Variants of a minibinder against a KTSC domain-containing protein

The target was a KTSC domain-containing protein from Bacillales.

Target sequence: MQFLFKYRGKVYTDIFTVSMYSMTRKQWRDKGYEDSPSIVLYGGNGRLFAYYTPEEPPDEFFDNKSKDGFNKKYSKQLNLLRRMINDDVPKIAKTFKPANYKPRKIVKAR

Starting binder sequence: QRPEDRLLGAEELRALVEEVRAELGEGDSEEASMRIDMEALRRVFIRNMPPEMRAMYEAGDIEIV

Predicted complex (target, then binder):
Amino acid sequence: MQFLFKYRGKVYTDIFTVSMYSMTRKQWRDKGYEDSPSIVLYGGNGRLFAYYTPEEPPDEFFDNKSKDGFNKKYSKQLNLLRRMINDDVPKIAKTFKPANYKPRKIVKAR
Amino acid sequence: QRPEDRLLGAEELRALVEEVRAELGEGDSEEASMRIDMEALRRVFIRNMPPEMRAMYEAGDIEIV
């Protein structure tokens, strides 16, 4: 399940993707996925749901001729996308954490 | 009421799974259960969108596939 960023009818990129995995949380850890960019939201009955966010904006947001390497044509779209990835999506993801949860800052939007 | 009450997305998801199961009326197959879980998860994300993100979704600037 992908949440796609559109702006004025044009599709640019995914904001985040939720995937289902047929494994337990123990298997997730044993396979090394705890160090992956994917963050577990919910698990049970041999199924896990995790999400990830893009590490980089789409290529069209870059301009190697500009001073900062970004394309000013897309600066508004980039700001909206960054806020959703860094602030909005983490707020939703926090609602899946059980009571007495200790935050571990496993989510990285790099 | 504790500020952490909004940290119960997993409980909301569990309740929505049962609601979606009743709505879809699908059998007990693994494929049906996976569709039910994903639909419930979609509803949790939509319900919990912050105001600015929700406005974008309602305006068609966010598409879920």

All structures and binding changes described here were computed predictions, and none was measured.

1. Where L41M was made, the binder's predicted affinity climbed. In the binder's second helix, Leu41 had rested against the target's Met1, Val18, Phe49 and Phe96, whereas methionine kept only the two phenylalanines. Elsewhere, binder Glu30 gained a salt bridge to target Arg47, and binder Phe45 left target Phe96. A flexible, sulfur-bearing side chain may have suited the aromatic rings better than branched leucine did. This variant became the parent, the design on which further mutations were made.

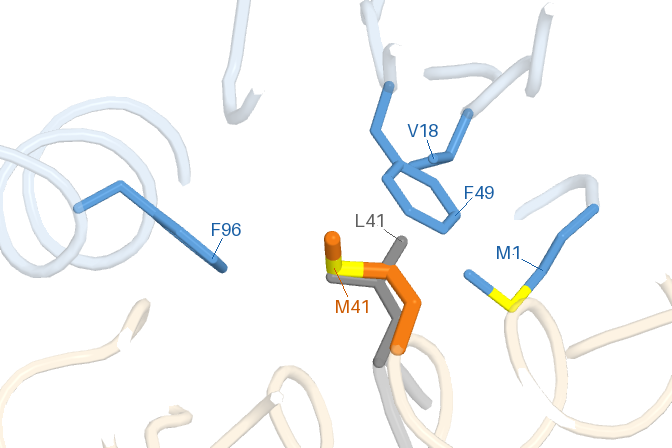
L41M is shown with the old side chain in gray, the new one in orange, and target Met1, Val18, Phe49 and Phe96 in blue. Only one of the repeated predictions is pictured each time, with dashes for its possible hydrogen bonds; the text goes by what most predictions agree on, which may be fewer bonds.

2. A note on M41L with P50F: predicted binding went down sharply. In the parent, Met41 touched target Phe49 and Phe96, while Pro50, in the loop after the second helix, lay against target Asp88 and Ile92. The variant could not be placed reliably on the target, so its contacts were unknown. Restoring leucine undid the earlier gain, and replacing a rigid proline with a bulky ring may also have unsettled the loop. The parent was kept.

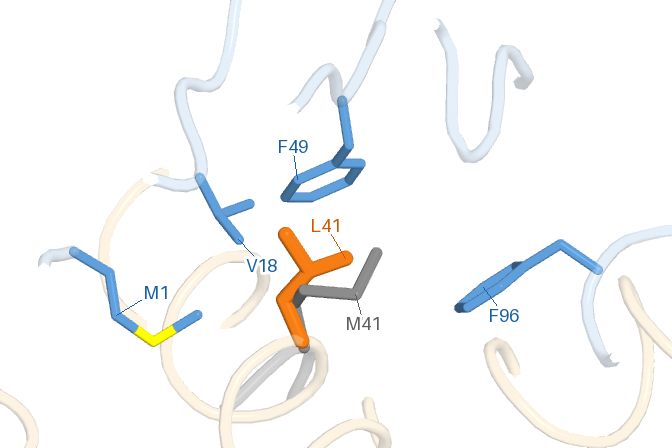
M41L is shown with the variant laid onto the parent's pose, beside target Met1, Val18, Phe49 and Phe96.

3. In silico, the affinity of the M41L, M49L and P50Y variant declined steeply relative to the parent. Besides the two positions just tested, it altered binder Met49, a loop residue that had touched target Phe3. Again no trustworthy complex emerged. This variant and the last shared leucine at binder position 41 and an aromatic ring at 50, which suggested a common cause and left the effect of M49L unknown. None of the mutations was retained.

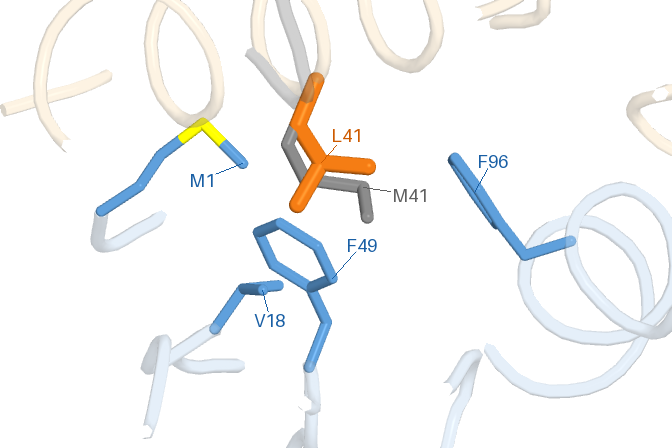
M41L is shown with target Met1, Val18, Phe49 and Phe96.

4. The complex between the target and the I64V variant was predicted to hold about as tightly as the parent's. On the binder's terminal strand, valine reached target Met1 and Phe3 just as isoleucine had, although binder Leu13 lost touch with target Phe96. Both side chains are beta-branched and well suited to strands, so isoleucine's extra carbon appeared dispensable. The parent stayed unchanged.

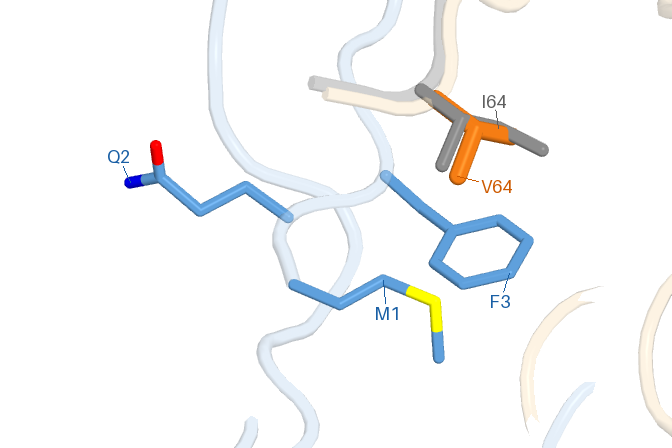
I64V is shown with target Met1, Gln2 and Phe3.

5. Consider R6G, G9S and V44I together. Relative to the parent, the modelled affinity was lowered. Binder position 6, in the opening loop, only grazed target Thr95 before and after. In the first helix, Ser9 lost the backbone hydrogen bond that glycine had made to that threonine, while in the second, Ile44 kept valine's contact with target Phe96. Binder Phe45, Asn48 and Met53 picked up target Phe96, Thr95 and Ile92, respectively, and binder Leu13 left Phe96. These shifts singled out no one mutation, and the set was dropped.

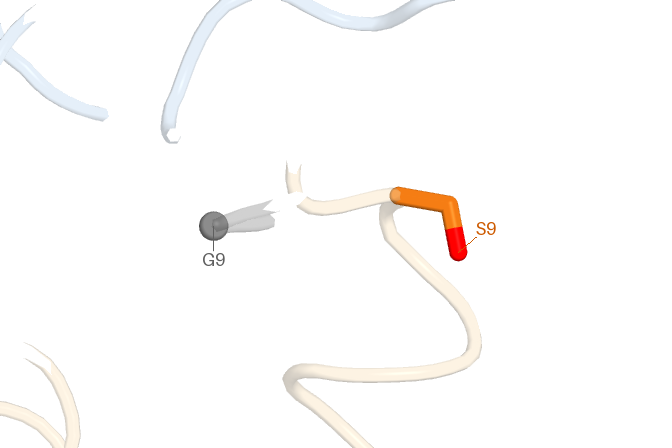
G9S is shown with the old binder laid onto the new pose and no target residue near enough to draw.

6. The P50F and D61N form of the binder was predicted to grip the target less tightly. Phe50 gave up proline's contacts with target Asp88 and Ile92 and leaned on Lys91 instead. Asn61, in the loop before the binder's strand, kept the backbone-to-backbone hydrogen bond with target Lys6 and added a side-chain bond to that backbone, while binder Ile62 gained target Phe3. Since every variant with a ring of this kind at position 50 had fared worse, P50F seemed the likelier cause. The parent was retained.

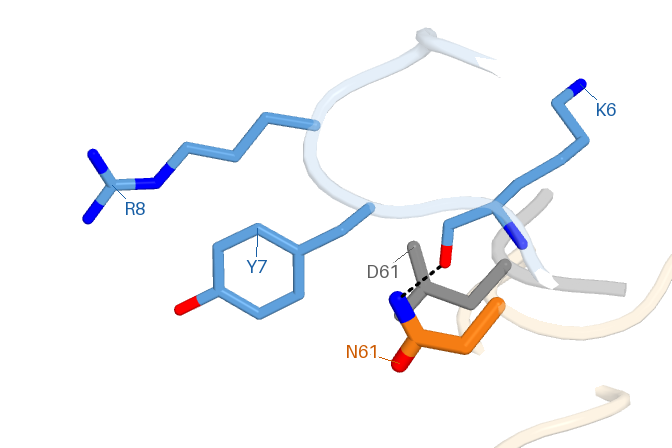
D61N is shown with target Lys6, Tyr7 and Arg8.

7. Where M41T, M53Y and V65G were made, computed affinity fell a long way. Binder Met41 had contacted target Phe49 and Phe96, Met53 in the third helix had touched target Asp88, and Val65 had paired with the backbone of target Gln2 while lying against Gln2 and Leu4. No dependable binding arrangement was found for the variant. Threonine's small polar side chain, tyrosine's bulk and glycine's poor fit for a strand could each have contributed. All were discarded.

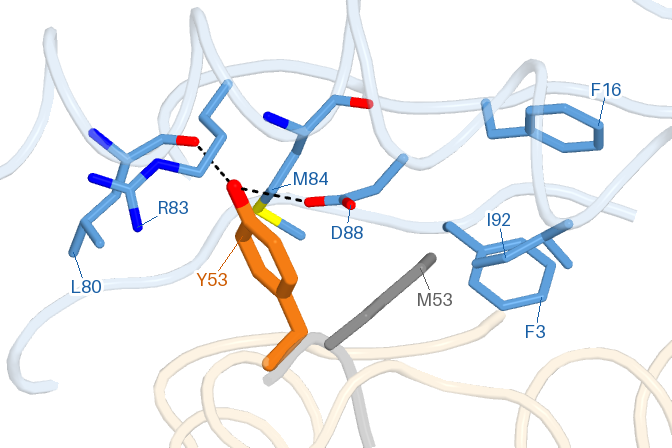
M53Y is shown with target Phe3, Phe16, Leu80, Arg83, Met84, Asp88 and Ile92.

8. A note on D37E with D61N: predicted binding went up. In the second helix, Glu37 preserved aspartate's salt bridge to target Arg47 and, being longer, also lay against that arginine, though binder Ser33 lost its hydrogen bond there. Asn61 again added a hydrogen bond to the backbone of target Lys6, and binder Ile62 again gained target Phe3. Asparagine's amide can donate a hydrogen bond, which charged aspartate cannot. Either mutation could have helped, and both passed into the new parent.

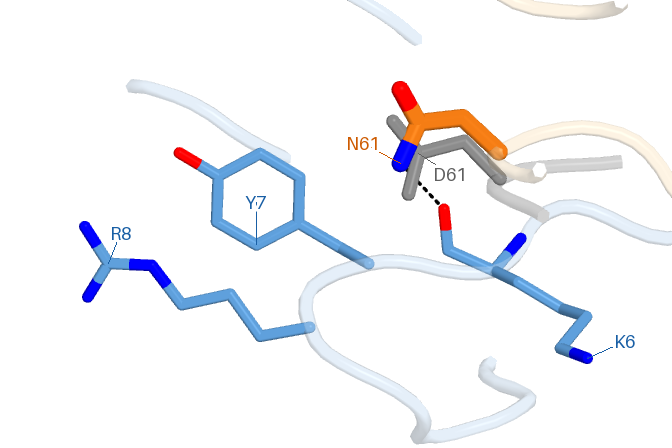
D61N is shown beside target Lys6, Tyr7 and Arg8.

9. In silico, the affinity of the D5E and S33A variant was on par with the parent's. Neither acid at position 5, in the binder's opening loop, made lasting contact with the target. In the second helix, Ser33 now only brushed target Arg47, and alanine did likewise. With its hydrogen bond already gone, the serine hydroxyl probably had little to offer. Neither mutation was carried forward.

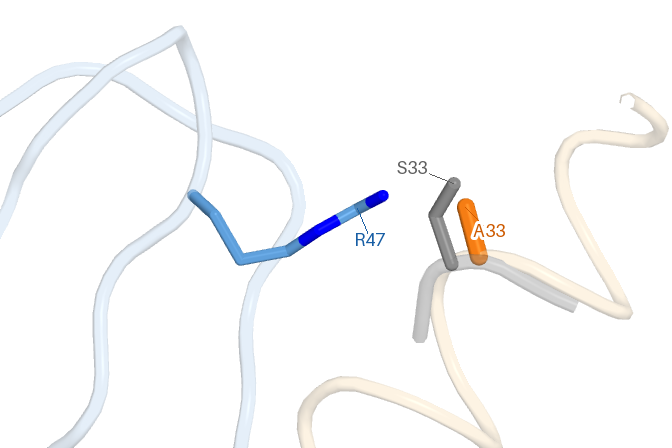
S33A is shown with target Arg47.

10. The complex between the target and the L13F variant was modelled as about as tight as the parent's. In the first helix, phenylalanine kept leucine's contact with target Tyr42 but exchanged Phe96 for Phe49. Binder Leu7 also reached target Lys97, and binder Asn48 gained packing and a hydrogen bond with target Thr95. The aromatic patch seemed to accept the larger residue without rewarding it, and Leu13 stayed.

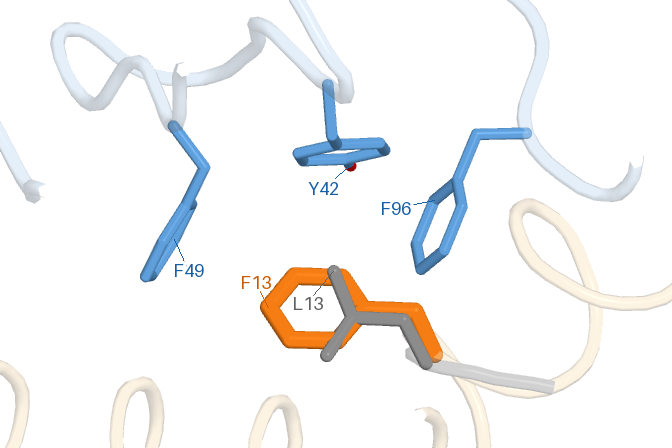
L13F is shown with target Tyr42, Phe49 and Phe96.

11. Consider G9S alone. Relative to the parent, predicted affinity was neither clearly raised nor lowered. The backbone hydrogen bond to target Thr95 disappeared again, but binder Leu7 settled against target Thr95 and Lys97, and binder Leu8 against target Phe96, perhaps in compensation. This suggested that the loss in variant 5 involved R6G, V44I or the combination, although the parent had changed since then. Gly9 was kept.

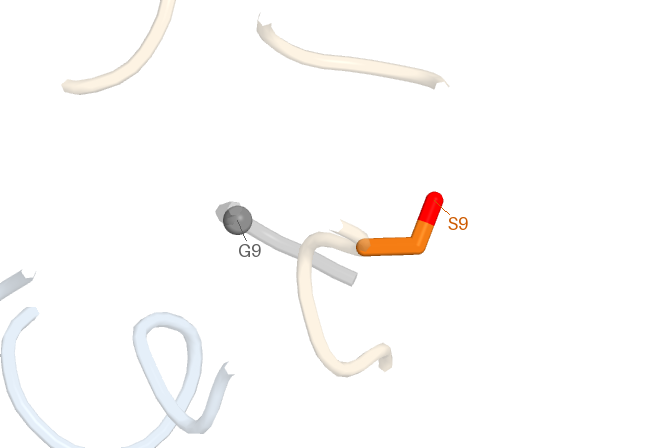
G9S is shown with the old binder superimposed on the new pose, with no target residue close enough to appear.

12. The E4I and D5E form of the binder was expected to grip the target about as tightly as the parent. Both positions lay in the opening loop, and neither engaged the target consistently before or after mutation. Even exchanging a charge for a hydrophobic group made little difference, presumably because it had no steady partner. The parent remained in place.

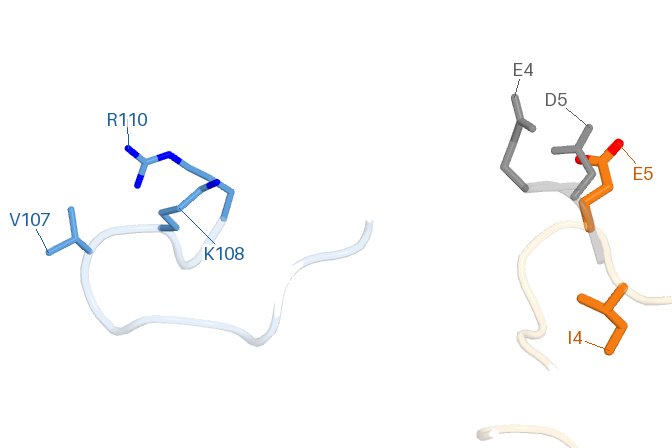
E4I and D5E are shown with target Val107, Lys108 and Arg110.

13. Where L8N, F45L and I64V were made, modelled affinity climbed. In the second helix, Phe45 had touched target Phe3, Phe16, Val18, Leu41, Ile92 and Phe96. The smaller Leu45 kept Phe3, Val18 and Phe96 and added Met1, while binder Met41 now reached the target's Leu41. Binder loop position 8 remained at the fringe of the interface, and Val64 kept target Phe3 but lost Met1. Because I64V alone had been neutral, a better fit of Leu45 beside Met41 was a plausible explanation, though no variant isolated it. All three mutations entered the new parent.

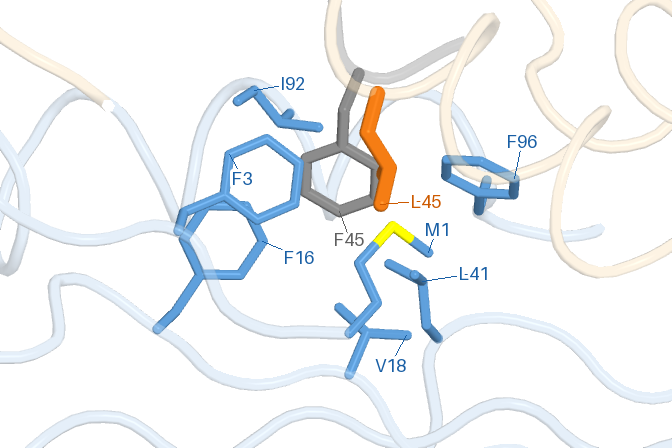
F45L is shown with target Met1, Phe3, Phe16, Val18, Leu41, Ile92 and Phe96.

14. A note on L45F, N48S and I62V: computed binding went down. Phe45 recovered its former contacts, but binder Met41 lost target Leu41 and binder Met53 lost target Ile92. Near the end of the second helix, Ser48 rested on target Ile92, which asparagine had only skimmed. On the strand, Val62 held target Phe3 and Ile15 but no longer reached Met84. The ring may have crowded its neighbours, or the shorter valine may have left a gap, and a cost from Ser48 could not be excluded. The parent was kept.

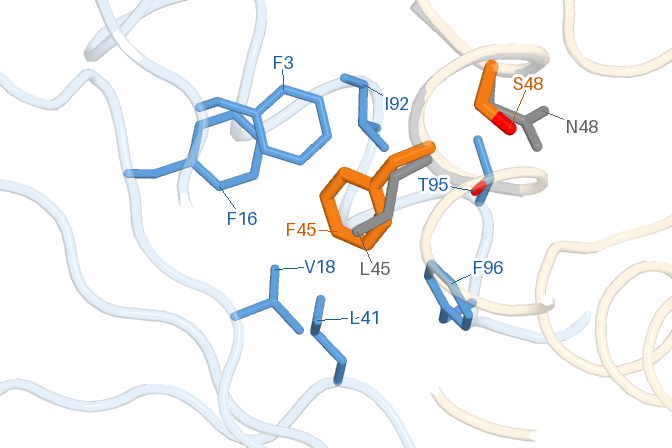
L45F and N48S are shown with target Phe3, Phe16, Val18, Leu41, Ile92, Thr95 and Phe96.

15. In silico, the affinity of the L13F and M41K variant declined greatly relative to the parent. Met41 had sat among target Met1, Leu41, Phe49 and Phe96. Lysine kept only the phenylalanines and hydrogen-bonded to the backbone of target Lys97. The first helix also changed partners: binder position 13 moved from target Tyr42 to Ala99, Gly9 and Ala10 lost target Thr95 and Tyr42, and Arg14 found target Tyr101. Since L13F alone had been tolerated, a charge in this hydrophobic site was the likelier problem. The variant was set aside.

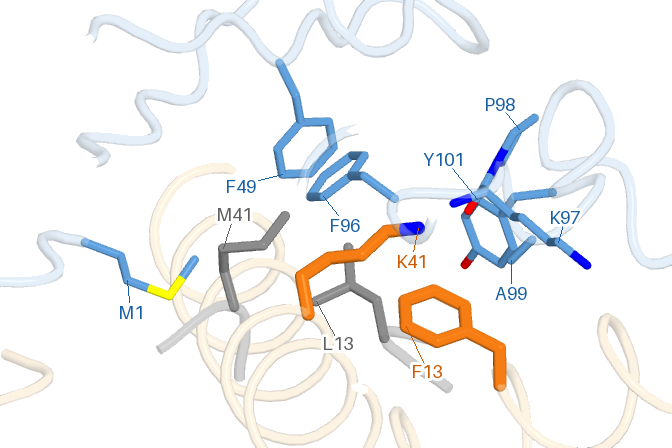
M41K and L13F are shown with target Met1, Phe49, Phe96, Lys97, Pro98, Ala99 and Tyr101.

16. The M38F and M53V form of the binder was predicted to grip the target less tightly. In the second helix, Phe38 touched target Met1 and Met20 as methionine had, while in the third, Val53 kept target Asp88 and Ile92 but lost Met84. Binder Met41 left target Met1, binder Leu45 traded target Phe3 and Val18 for Leu41, and binder Leu13 regained target Phe96. Added bulk at 38, reduced reach at 53, or both may have disturbed the central packing. Neither mutation was adopted.

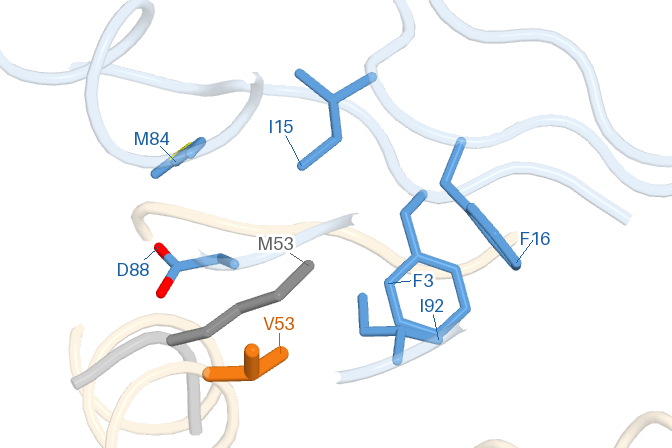
M53V is shown with target Phe3, Ile15, Phe16, Met84, Asp88 and Ile92.

The best design overall was variant 13, which carried L8N, D37E, L41M, F45L, D61N and I64V. It was predicted to bind far better than the starting binder, and its interface was modelled with confidence.

Final binder sequence: QRPEDRLNGAEELRALVEEVRAELGEGDSEEASMRIEMEAMRRVLIRNMPPEMRAMYEAGNIEVV

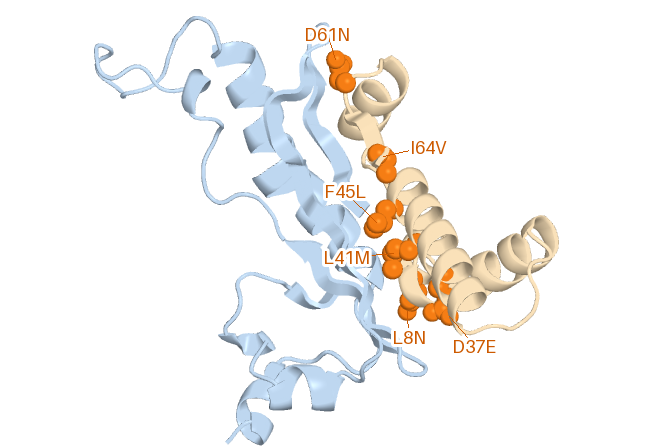
The whole final complex is shown with the target in pale blue, the binder in pale orange, and the side chains that differ from the start as orange spheres.

For this target, the predictions favored a hydrophobic center on the binder's second helix, with methionine at 41 and probably leucine at 45 facing target Met1, Phe3, Val18, Leu41, Phe49 and Phe96. They also favored designs that kept binder Met38, Pro50 against target Asp88 and Ile92, and side chains long enough to reach target Met84, as Met53 and Ile62 did. Around this center, they preferred the pairing of binder Glu37, salt-bridged to target Arg47, with Asn61, hydrogen-bonded to the backbone of target Lys6. The best design's terminal strand paired with target Gln2 and Leu4, and either isoleucine or valine served at binder position 64.

The predictions disfavored variants with lysine or threonine at binder position 41, aromatic residues at 38, 50 or 53, valine at 53 or 62, or glycine at 65, although each of these was tested only alongside other mutations. The substitutions at binder positions 4, 5 and 33, and those at 9 and 13 when made alone, changed predicted binding little.